# Designing a minibinder against NusG

The target is transcription termination/antitermination protein NusG from Myxococcia.

Target sequence: MQTGGSASGWIERPEPAWYAVHTRSRHERRAREELQGVGLEVFLPEIWAWSRRRDRRRKYLKALFPGYLFVRTPLLAGSRLSILQARSVVGLVGVGYRPVPVPEQQVESVRLLVEGAPDAGPHPLVGRGSRVQVVDGPLAGVVGVVVEMPRGGRKIVVEVDLLGRAVAATLGAAQVAPFLG

Starting binder: EEEEEEEEEERELKQLLEFLEAMQKALIELMRPPFDPRMRRAIKQLLDSIDRAIEEAVEEEEEEEQ

Folding the sequences together gives this model.
Amino acid sequence: MQTGGSASGWIERPEPAWYAVHTRSRHERRAREELQGVGLEVFLPEIWAWSRRRDRRRKYLKALFPGYLFVRTPLLAGSRLSILQARSVVGLVGVGYRPVPVPEQQVESVRLLVEGAPDAGPHPLVGRGSRVQVVDGPLAGVVGVVVEMPRGGRKIVVEVDLLGRAVAATLGAAQVAPFLG
Amino acid sequence: EEEEEEEEEERELKQLLEFLEAMQKALIELMRPPFDPRMRRAIKQLLDSIDRAIEEAVEEEEEEEQ
């Protein structure tokens, strides 16, 4: 039984490796689902980001590399075809019909980066003295005033009124958004 | 036919460079405030690795033209 796509000059790579996949615009999550559905190991690095629209109270998971994700697979005719048949996939990143493997160290560095990345960070319009509403976590819905923004950008100190007492709460910086009214 | 093969190879090289540039752009945006300073070294190391990959792709193209 013949293996590989040697008719077009590409070379099979039987050792598993990471490959970058170009997805349709804003279809990264769909591409992940489609590729996982056919049994492939997929890594879609995502970070929290604040919406840039006028409604700036929402954060969302954003693809770290818009239009791209990674799959780990031996590059054989079957696995290549499975990747290219996914509806949300445009192609594999490569040159001369040879997908370019992404070094394992680089993929691991990206994984550690997103695992260690802070939440979305403070909302761009939030500073000391700002009125804020908690949008995430056990205090969601509570309104307060920012009294401190410690260096590092991971935490924010908000004074809130709890049961008639002013209490300073230390929250994740991405857990609060501007209070509009 | 040879023009079509050359155009496809140029398109594929452009796709590789676009991917590498997209990675650079995303990593640079992570360094904008607010950011975790502990991530700065890892981001810079990734950016250096990407710069080298871009240089290698361009150098390989120049060698083929000779």
């Amino acid at each position: 039984m013949q293996t590989g796509g040697s008719a077009s000059g590409w070379i099979e790579r039987p050792e598993p490796a990471w490959y970058a996949v170009h997805t349709r615009s804003r279809h990264e999550r769909r591409a992940r689902e489609e590729l996982q559905g056919v049994g492939l190991e997929v890594f879609l690095p995502e970070i929290w980001a604040w919406s840039r629209r006028r409604d700036r109270r929402r954060k969302y998971l954003k693809a770290l590399f818009p239009g791209y994700l990674f799959v780990r697979t031996p590059l054989l005719a079957g696995s290549r075809l499975s990747i290219l048949q996914a509806r949300s996939v445009v192609g594999l990143v490569g040159v001369g019909y040879r997908p370019v493997p992404v070094p394992e160290q680089q993929v691991e560095s990206v994984r550690l980066l997103v695992e260690g990345a802070p939440d979305a960070g403070p909302h761009p319009l939030v500073g000391r003295g700002s009125r804020v509403q908690v949008v995430d976590g056990p205090l969601a819905g509570v309104v307060g005033v920012v009294v401190e923004m410690p260096r590092g950008g991971r935490k924010i100190v908000v004074e809130v009124d709890l049961l008639g007492r002013a209490v300073a709460a230390t929250l994740g910086a991405a857990q609060v958004a501007p209070f509009l009214g | 036919e040879e023009e079509e093969e050359e155009e496809e190879e140029e398109r594929e090289l452009k796709q590789l460079l676009e991917f590498l540039e997209a990675m650079q752009k995303a990593l640079i945006e992570l360094m904008r405030p607010p950011f975790d300073p502990r991530m700065r070294r890892a981001i810079k190391q990734l950016l250096d690795s990407i710069d080298r990959a871009i240089e290698e792709a361009v150098e390989e193209e120049e060698e083929e033209e000779q």

All structures and effects described here come from computational prediction, not measurement, and real binding may differ.

## E12→F and L46→I

Problem: The starting binder has no reliable placement on the target, so its residues have no known contacts. What do E12→F in its first helix and L46→I in its second achieve?

Solution: The candidate is expected to be a weaker binder. It also lacks a reliable placement, so contacts offer no explanation.

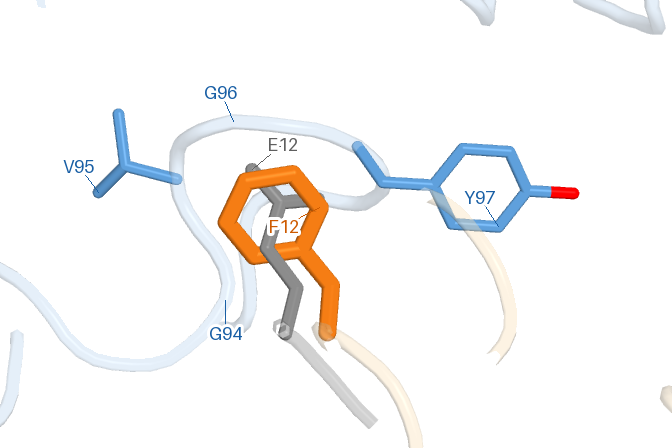
E12→F near target residues G94 to Y97, with the old side chain gray, the new one orange and the target's residues blue. The close-ups each come from a single predicted structure, whose polar contacts are dashed; the discussion ignores those that don't recur across predictions.

## M39→Y and L46→H

Problem: Both positions lie in the binder's second helix, without established partners. How do the polar rings of M39→Y and L46→H fare?

Solution: They are predicted to destabilize the complex. The binding mode remains uncertain, and the start stays the running best.

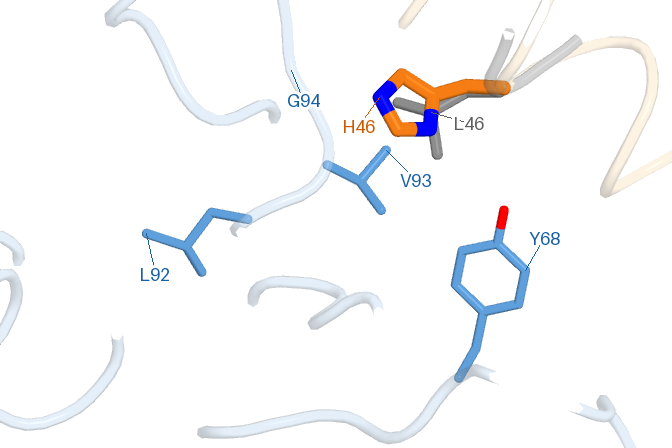
L46→H with target Y68, L92, V93 and G94, the old binder overlaid on the new pose.

## A26→V, P34→R and S49→T

Problem: A26→V and S49→T add branching to the binder's helices, while P34→R puts charge in the connecting loop. None of the old residues has known contacts. What follows?

Solution: The modelled interface deteriorates, with no trustworthy pose to show why.

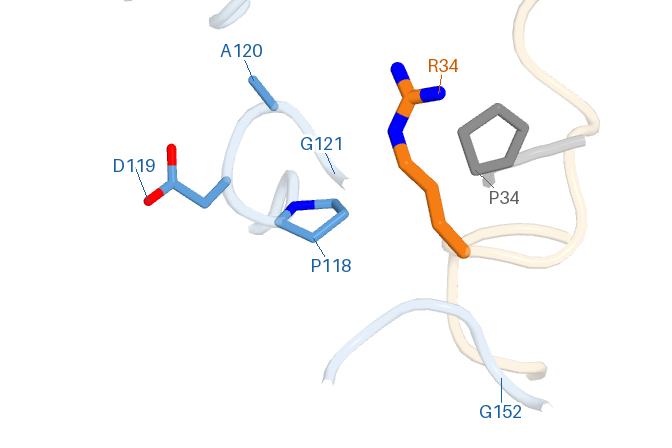
P34→R with target P118 to G121 and G152, the old binder overlaid on the new pose.

## F19→Y and F35→W

Problem: F19→Y adds a hydroxyl in the binder's first helix, and F35→W enlarges a loop ring, both without established contacts. Does the choice of aromatic matter?

Solution: A weaker binder is expected, again without a dependable placement. The start is kept.

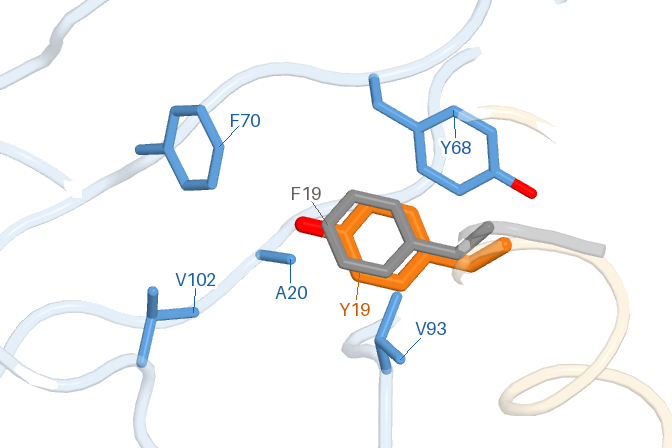
F19→Y with target A20, Y68, F70, V93 and V102.

## E12→S and P33→M

Problem: E12→S removes a charge from the binder's first helix, and P33→M loosens its loop. Neither old residue has a known partner. What happens?

Solution: The modelled interface improves greatly, and a credible pose appears. Binder S12 forms a backbone-to-backbone hydrogen bond with target G96, and binder M33 rests on target A120. A small serine may let the backbones approach, though the two substitutions cannot be separated. Both enter the running best.

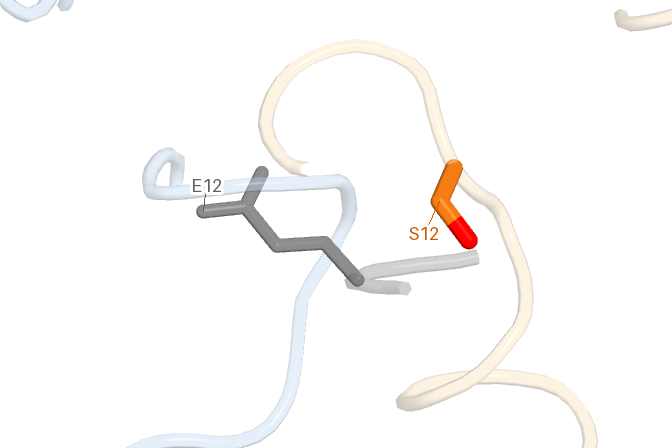
E12→S, the old binder overlaid on the new pose, with no target residue near enough to draw.

## S12→Y and M23→H

Problem: In the binder's first helix, S12 bonds to target G96 and M23 lies against target F65. What do S12→Y and M23→H do?

Solution: This candidate is expected to be a much weaker binder, and it docks differently. Its Y12 meets target P122, while its H23 hydrogen-bonds to target S109 and touches L113. As with phenylalanine earlier, a ring at position 12 may obstruct close approach, but losing the methionine could also matter.

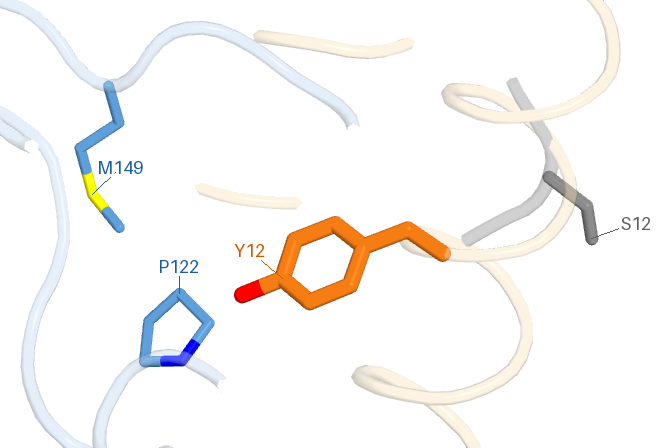
S12→Y with target P122 and M149, the old binder overlaid on the new pose.

## E6→R, E9→N and P34→Y

Problem: Binder E6 and E9 have no lasting contacts, while loop residue P34 touches target G153. How do E6→R, E9→N and P34→Y fare?

Solution: They are predicted to destabilize the complex severely. Binder R6 and N9 find no steady partners. Binder Y34 touches target A117 and hydrogen-bonds to the D119 backbone, while binder F35 moves from target A117 to G152. Proline may have been holding the loop in a useful shape.

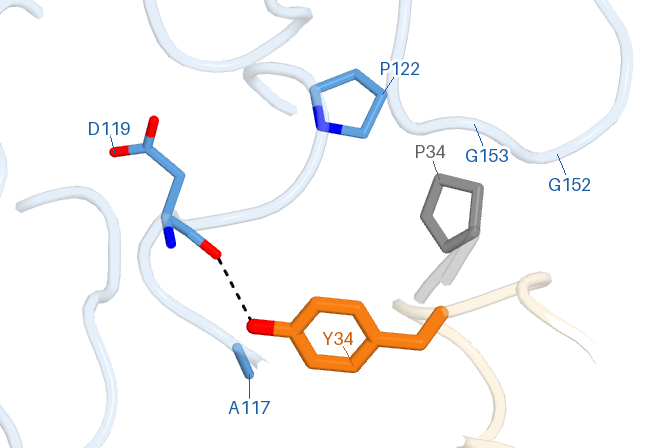
P34→Y with target A117, D119, P122, G152 and G153.

## E6→R, A26→M and S49→K

Problem: Binder A26 sits against target L64 and F65, binder S49 grazes target Q106, and binder E6 has no steady partner. What comes of E6→R, A26→M and S49→K?

Solution: The modelled interface deteriorates sharply, and the reliable pose is lost. Methionine may crowd a space suited to alanine, although the added positive charges could contribute.

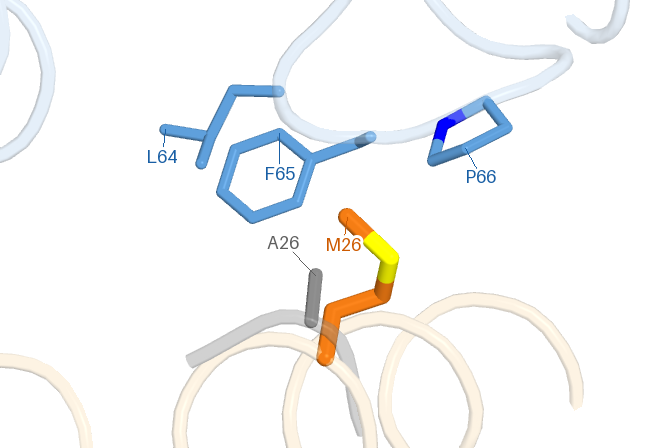
A26→M with target L64, F65 and P66, the candidate overlaid on the earlier pose.

## E9→W, F19→W and M39→I

Problem: Binder F19 nestles among target A20, Y68, F70 and V93. Binder M39 touches target L113 and G116, and binder E9 has no lasting contact. What do E9→W, F19→W and M39→I bring?

Solution: A far weaker binder is expected, with no dependable placement. Tryptophan may be too large for the hydrophobic site around position 19, though it is not tested alone.

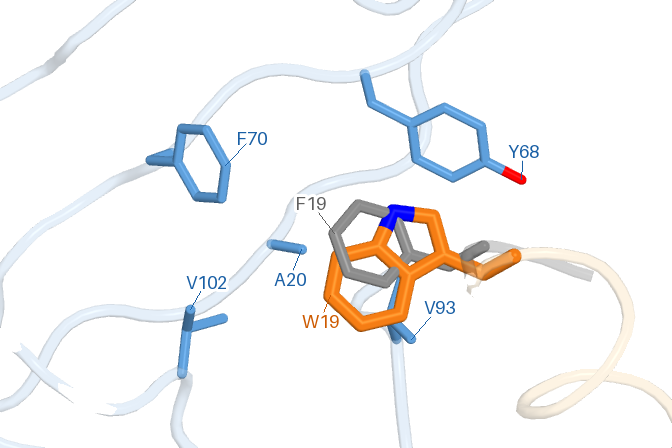
F19→W with target A20, Y68, F70, V93 and V102.

## F35→Y, A42→I and A57→V

Problem: The binder's loop residue F35 touches target A117, while A42 and A57 in its second helix lack steady contacts. What about F35→Y, A42→I and A57→V?

Solution: Together they are predicted to stabilize the complex, and all join the running best. Binder Y35 hydrogen-bonds to the backbone of target L113 and lies along L113 and G116 to P118. Binder I42 reaches target S109 and L113, while V57 stays unengaged. The added hydroxyl and hydrophobic bulk plausibly outweigh contacts lost by binder L27, L30 and M39.

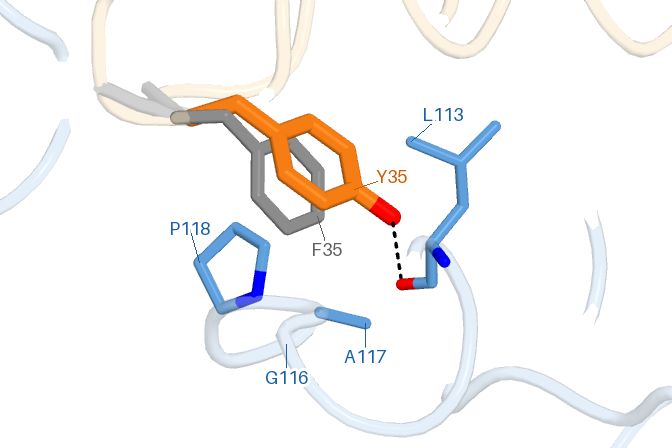
F35→Y with target L113 and G116 to P118, the old binder overlaid on the new pose.

## L16→V, A26→V and Y35→H

Problem: Binder L16 brushes target V93 to V95, binder A26 meets target L64 and F65, and binder Y35 bonds to the target's L113 backbone. How do L16→V, A26→V and Y35→H fare?

Solution: The modelled interface deteriorates. Binder V16 touches target G94 and binder V26 keeps alanine's partners, but H35 makes no lasting contact. Histidine is probably too short to replace tyrosine's bond, and new packing by binder M39 and L46 apparently fails to compensate.

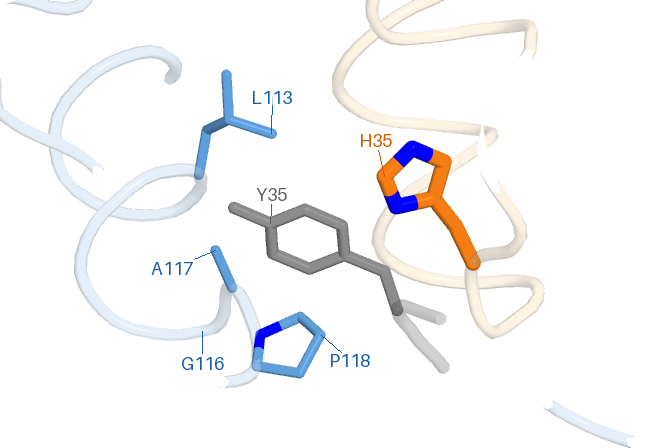
Y35→H with target L113, G116, A117 and P118.

## E9→M and A22→T

Problem: In the binder's first helix, E9 has no steady partner and A22 touches target Y68. What results from E9→M and A22→T?

Solution: The candidate is expected to be a stronger binder and becomes the running best. Its M9 lies on target V95 and G96, and its T22 contacts both target F65 and Y68. Binder E8, L16 and L46 gain contacts too, although Y35 leaves target G116. Both substitutions likely help cover nonpolar surface, but their shares are unknown.

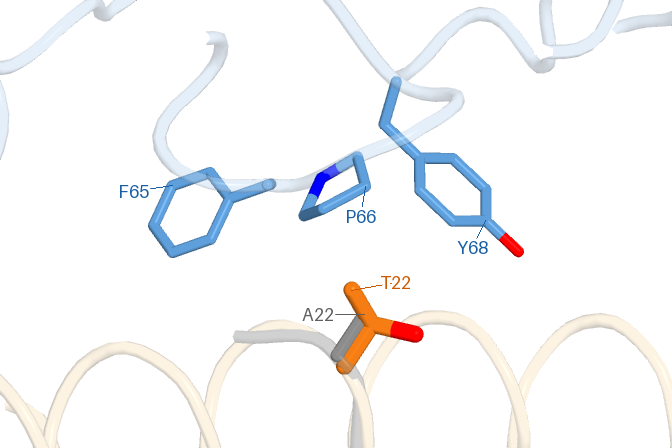
A22→T with target F65, P66 and Y68.

## M39→N and I43→V

Problem: M39 and I43, in the binder's second helix, both press on target L113. What is the effect of shortening them with M39→N and I43→V?

Solution: The pair is predicted to destabilize the complex. Both still touch L113, and binder N39 hydrogen-bonds to the target's G116 backbone. However, binder Y35 loses its hydrogen bond, and binder M33 and P34 leave target P118. The larger hydrophobic residues may help position the loop.

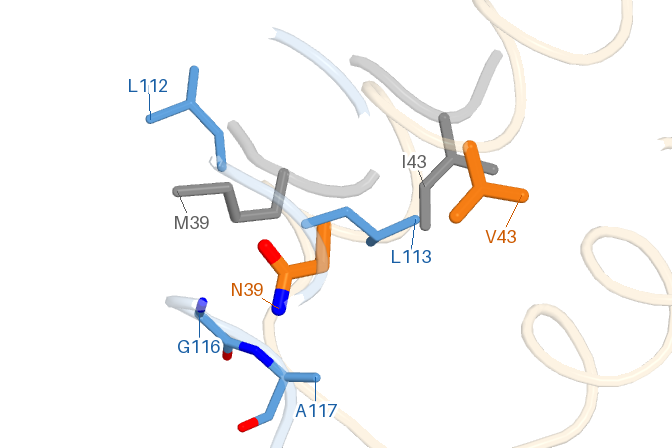
M39→N and I43→V with target L112, L113, G116 and A117.

## E8→I and L16→H

Problem: In the binder's first helix, E8 touches target G96 and Y97, and L16 touches target V93. What do E8→I and L16→H change?

Solution: The modelled interface is about as good as before, and the running best stands. Binder I8 keeps the same partners, binder H16 adds target V100, and binder S49 hydrogen-bonds to target Q106. These positions may be tolerant, or the effects may cancel.

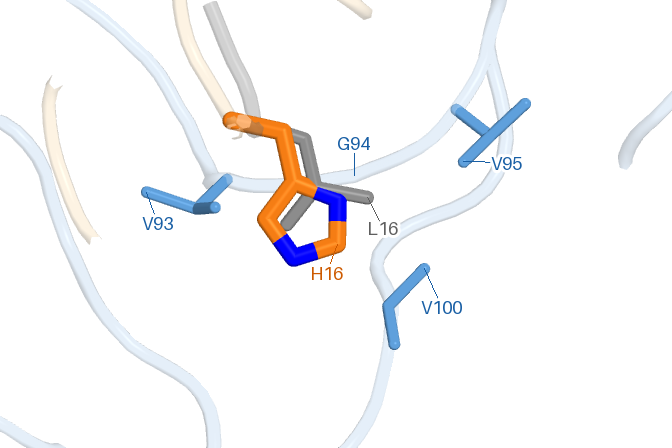
L16→H with target V93, G94, V95 and V100.

## F19→Y and L46→V

Problem: Binder F19 sits among target A20, Y68, F70 and V93, while binder L46 rests on target Q106 and S109. How do F19→Y and L46→V fare?

Solution: A weaker binder is expected. Binder Y19 keeps those neighbors, but V46 only skims its own, and a bond from binder S49 to target Q106 does not compensate. Burying a hydroxyl may be costly, and valine may lack leucine's reach and helix-forming tendency.

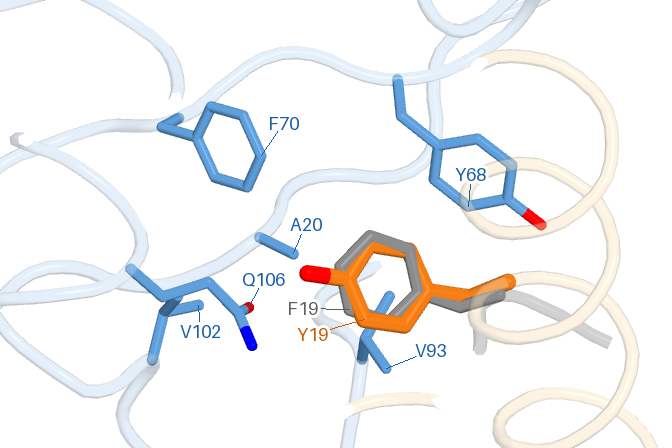
F19→Y with target A20, Y68, F70, V93, V102 and Q106.

## Q15→N, A26→F and L30→Y

Problem: Along the binder's first helix, Q15 grazes target Y68, A26 meets target L64 and F65, and L30 touches target L64 and L113. What follows from Q15→N, A26→F and L30→Y?

Solution: The modelled interface deteriorates. Binder N15 skims target L92 to G94, binder F26 lies on target F65 and P66, and binder Y30 bonds to the target's L64 backbone but leaves L113. Farther away, binder E8 and M9 lose contacts, suggesting that the rings shift the helix.

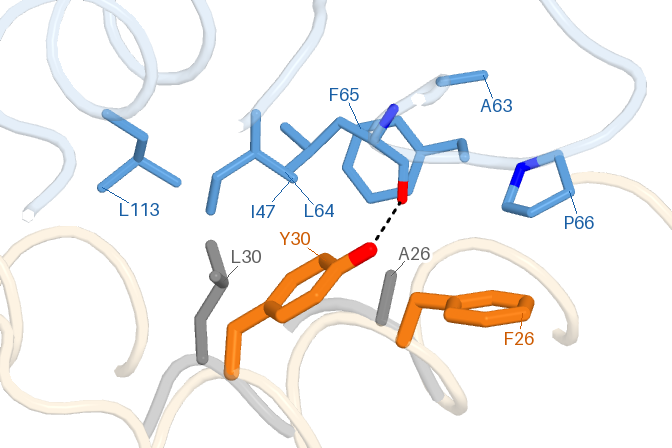
L30→Y and A26→F with target I47, A63 to P66 and L113.

## What this target wants

The best design overall carries E9→M, E12→S, A22→T, P33→M, F35→Y, A42→I and A57→V. It is expected to be a much stronger binder than the start, and its interface is predicted with confidence.

Final binder: EEEEEEEEMERSLKQLLEFLETMQKALIELMRMPYDPRMRRIIKQLLDSIDRAIEEVVEEEEEEEQ

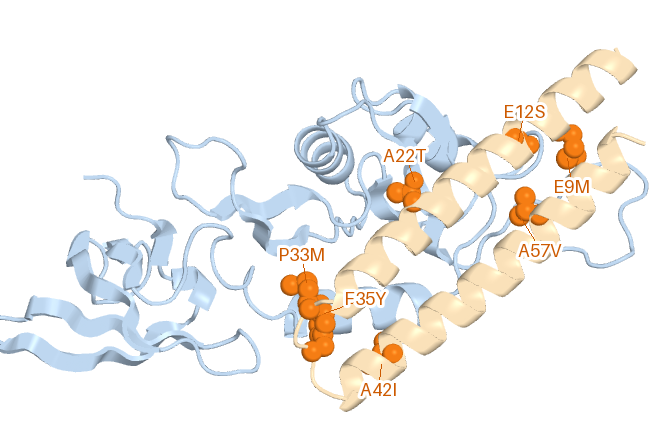
The final complex, with the target pale blue, the binder pale orange and the substituted side chains as orange spheres.

Along the binder's first helix, the predictions favor hydrophobic M9 and small S12 against target V95 and G96, and phenylalanine at position 19 among target A20, Y68, F70 and V93. Compact T22 and A26, with hydrophobic M23 and L30, cover the target's L64, F65 and Y68.

In the binder's loop, they favor M33 and P34 beside target P118, and tyrosine at position 35 to reach the target's L113 backbone. The second helix supplies hydrophobic M39, I42 and I43 around target L113, and L46 against target Q106 and S109.

The predictions disfavor candidates with rings at binder position 12, larger residues at 19 or 26, a replacement for P34, or shorter side chains at 35, 39, 43 or 46. Because the substitutions come in groups, each preference is an inference. Several disfavored candidates gain a hydrogen bond, so a new bond seems worthwhile only when the surrounding packing survives.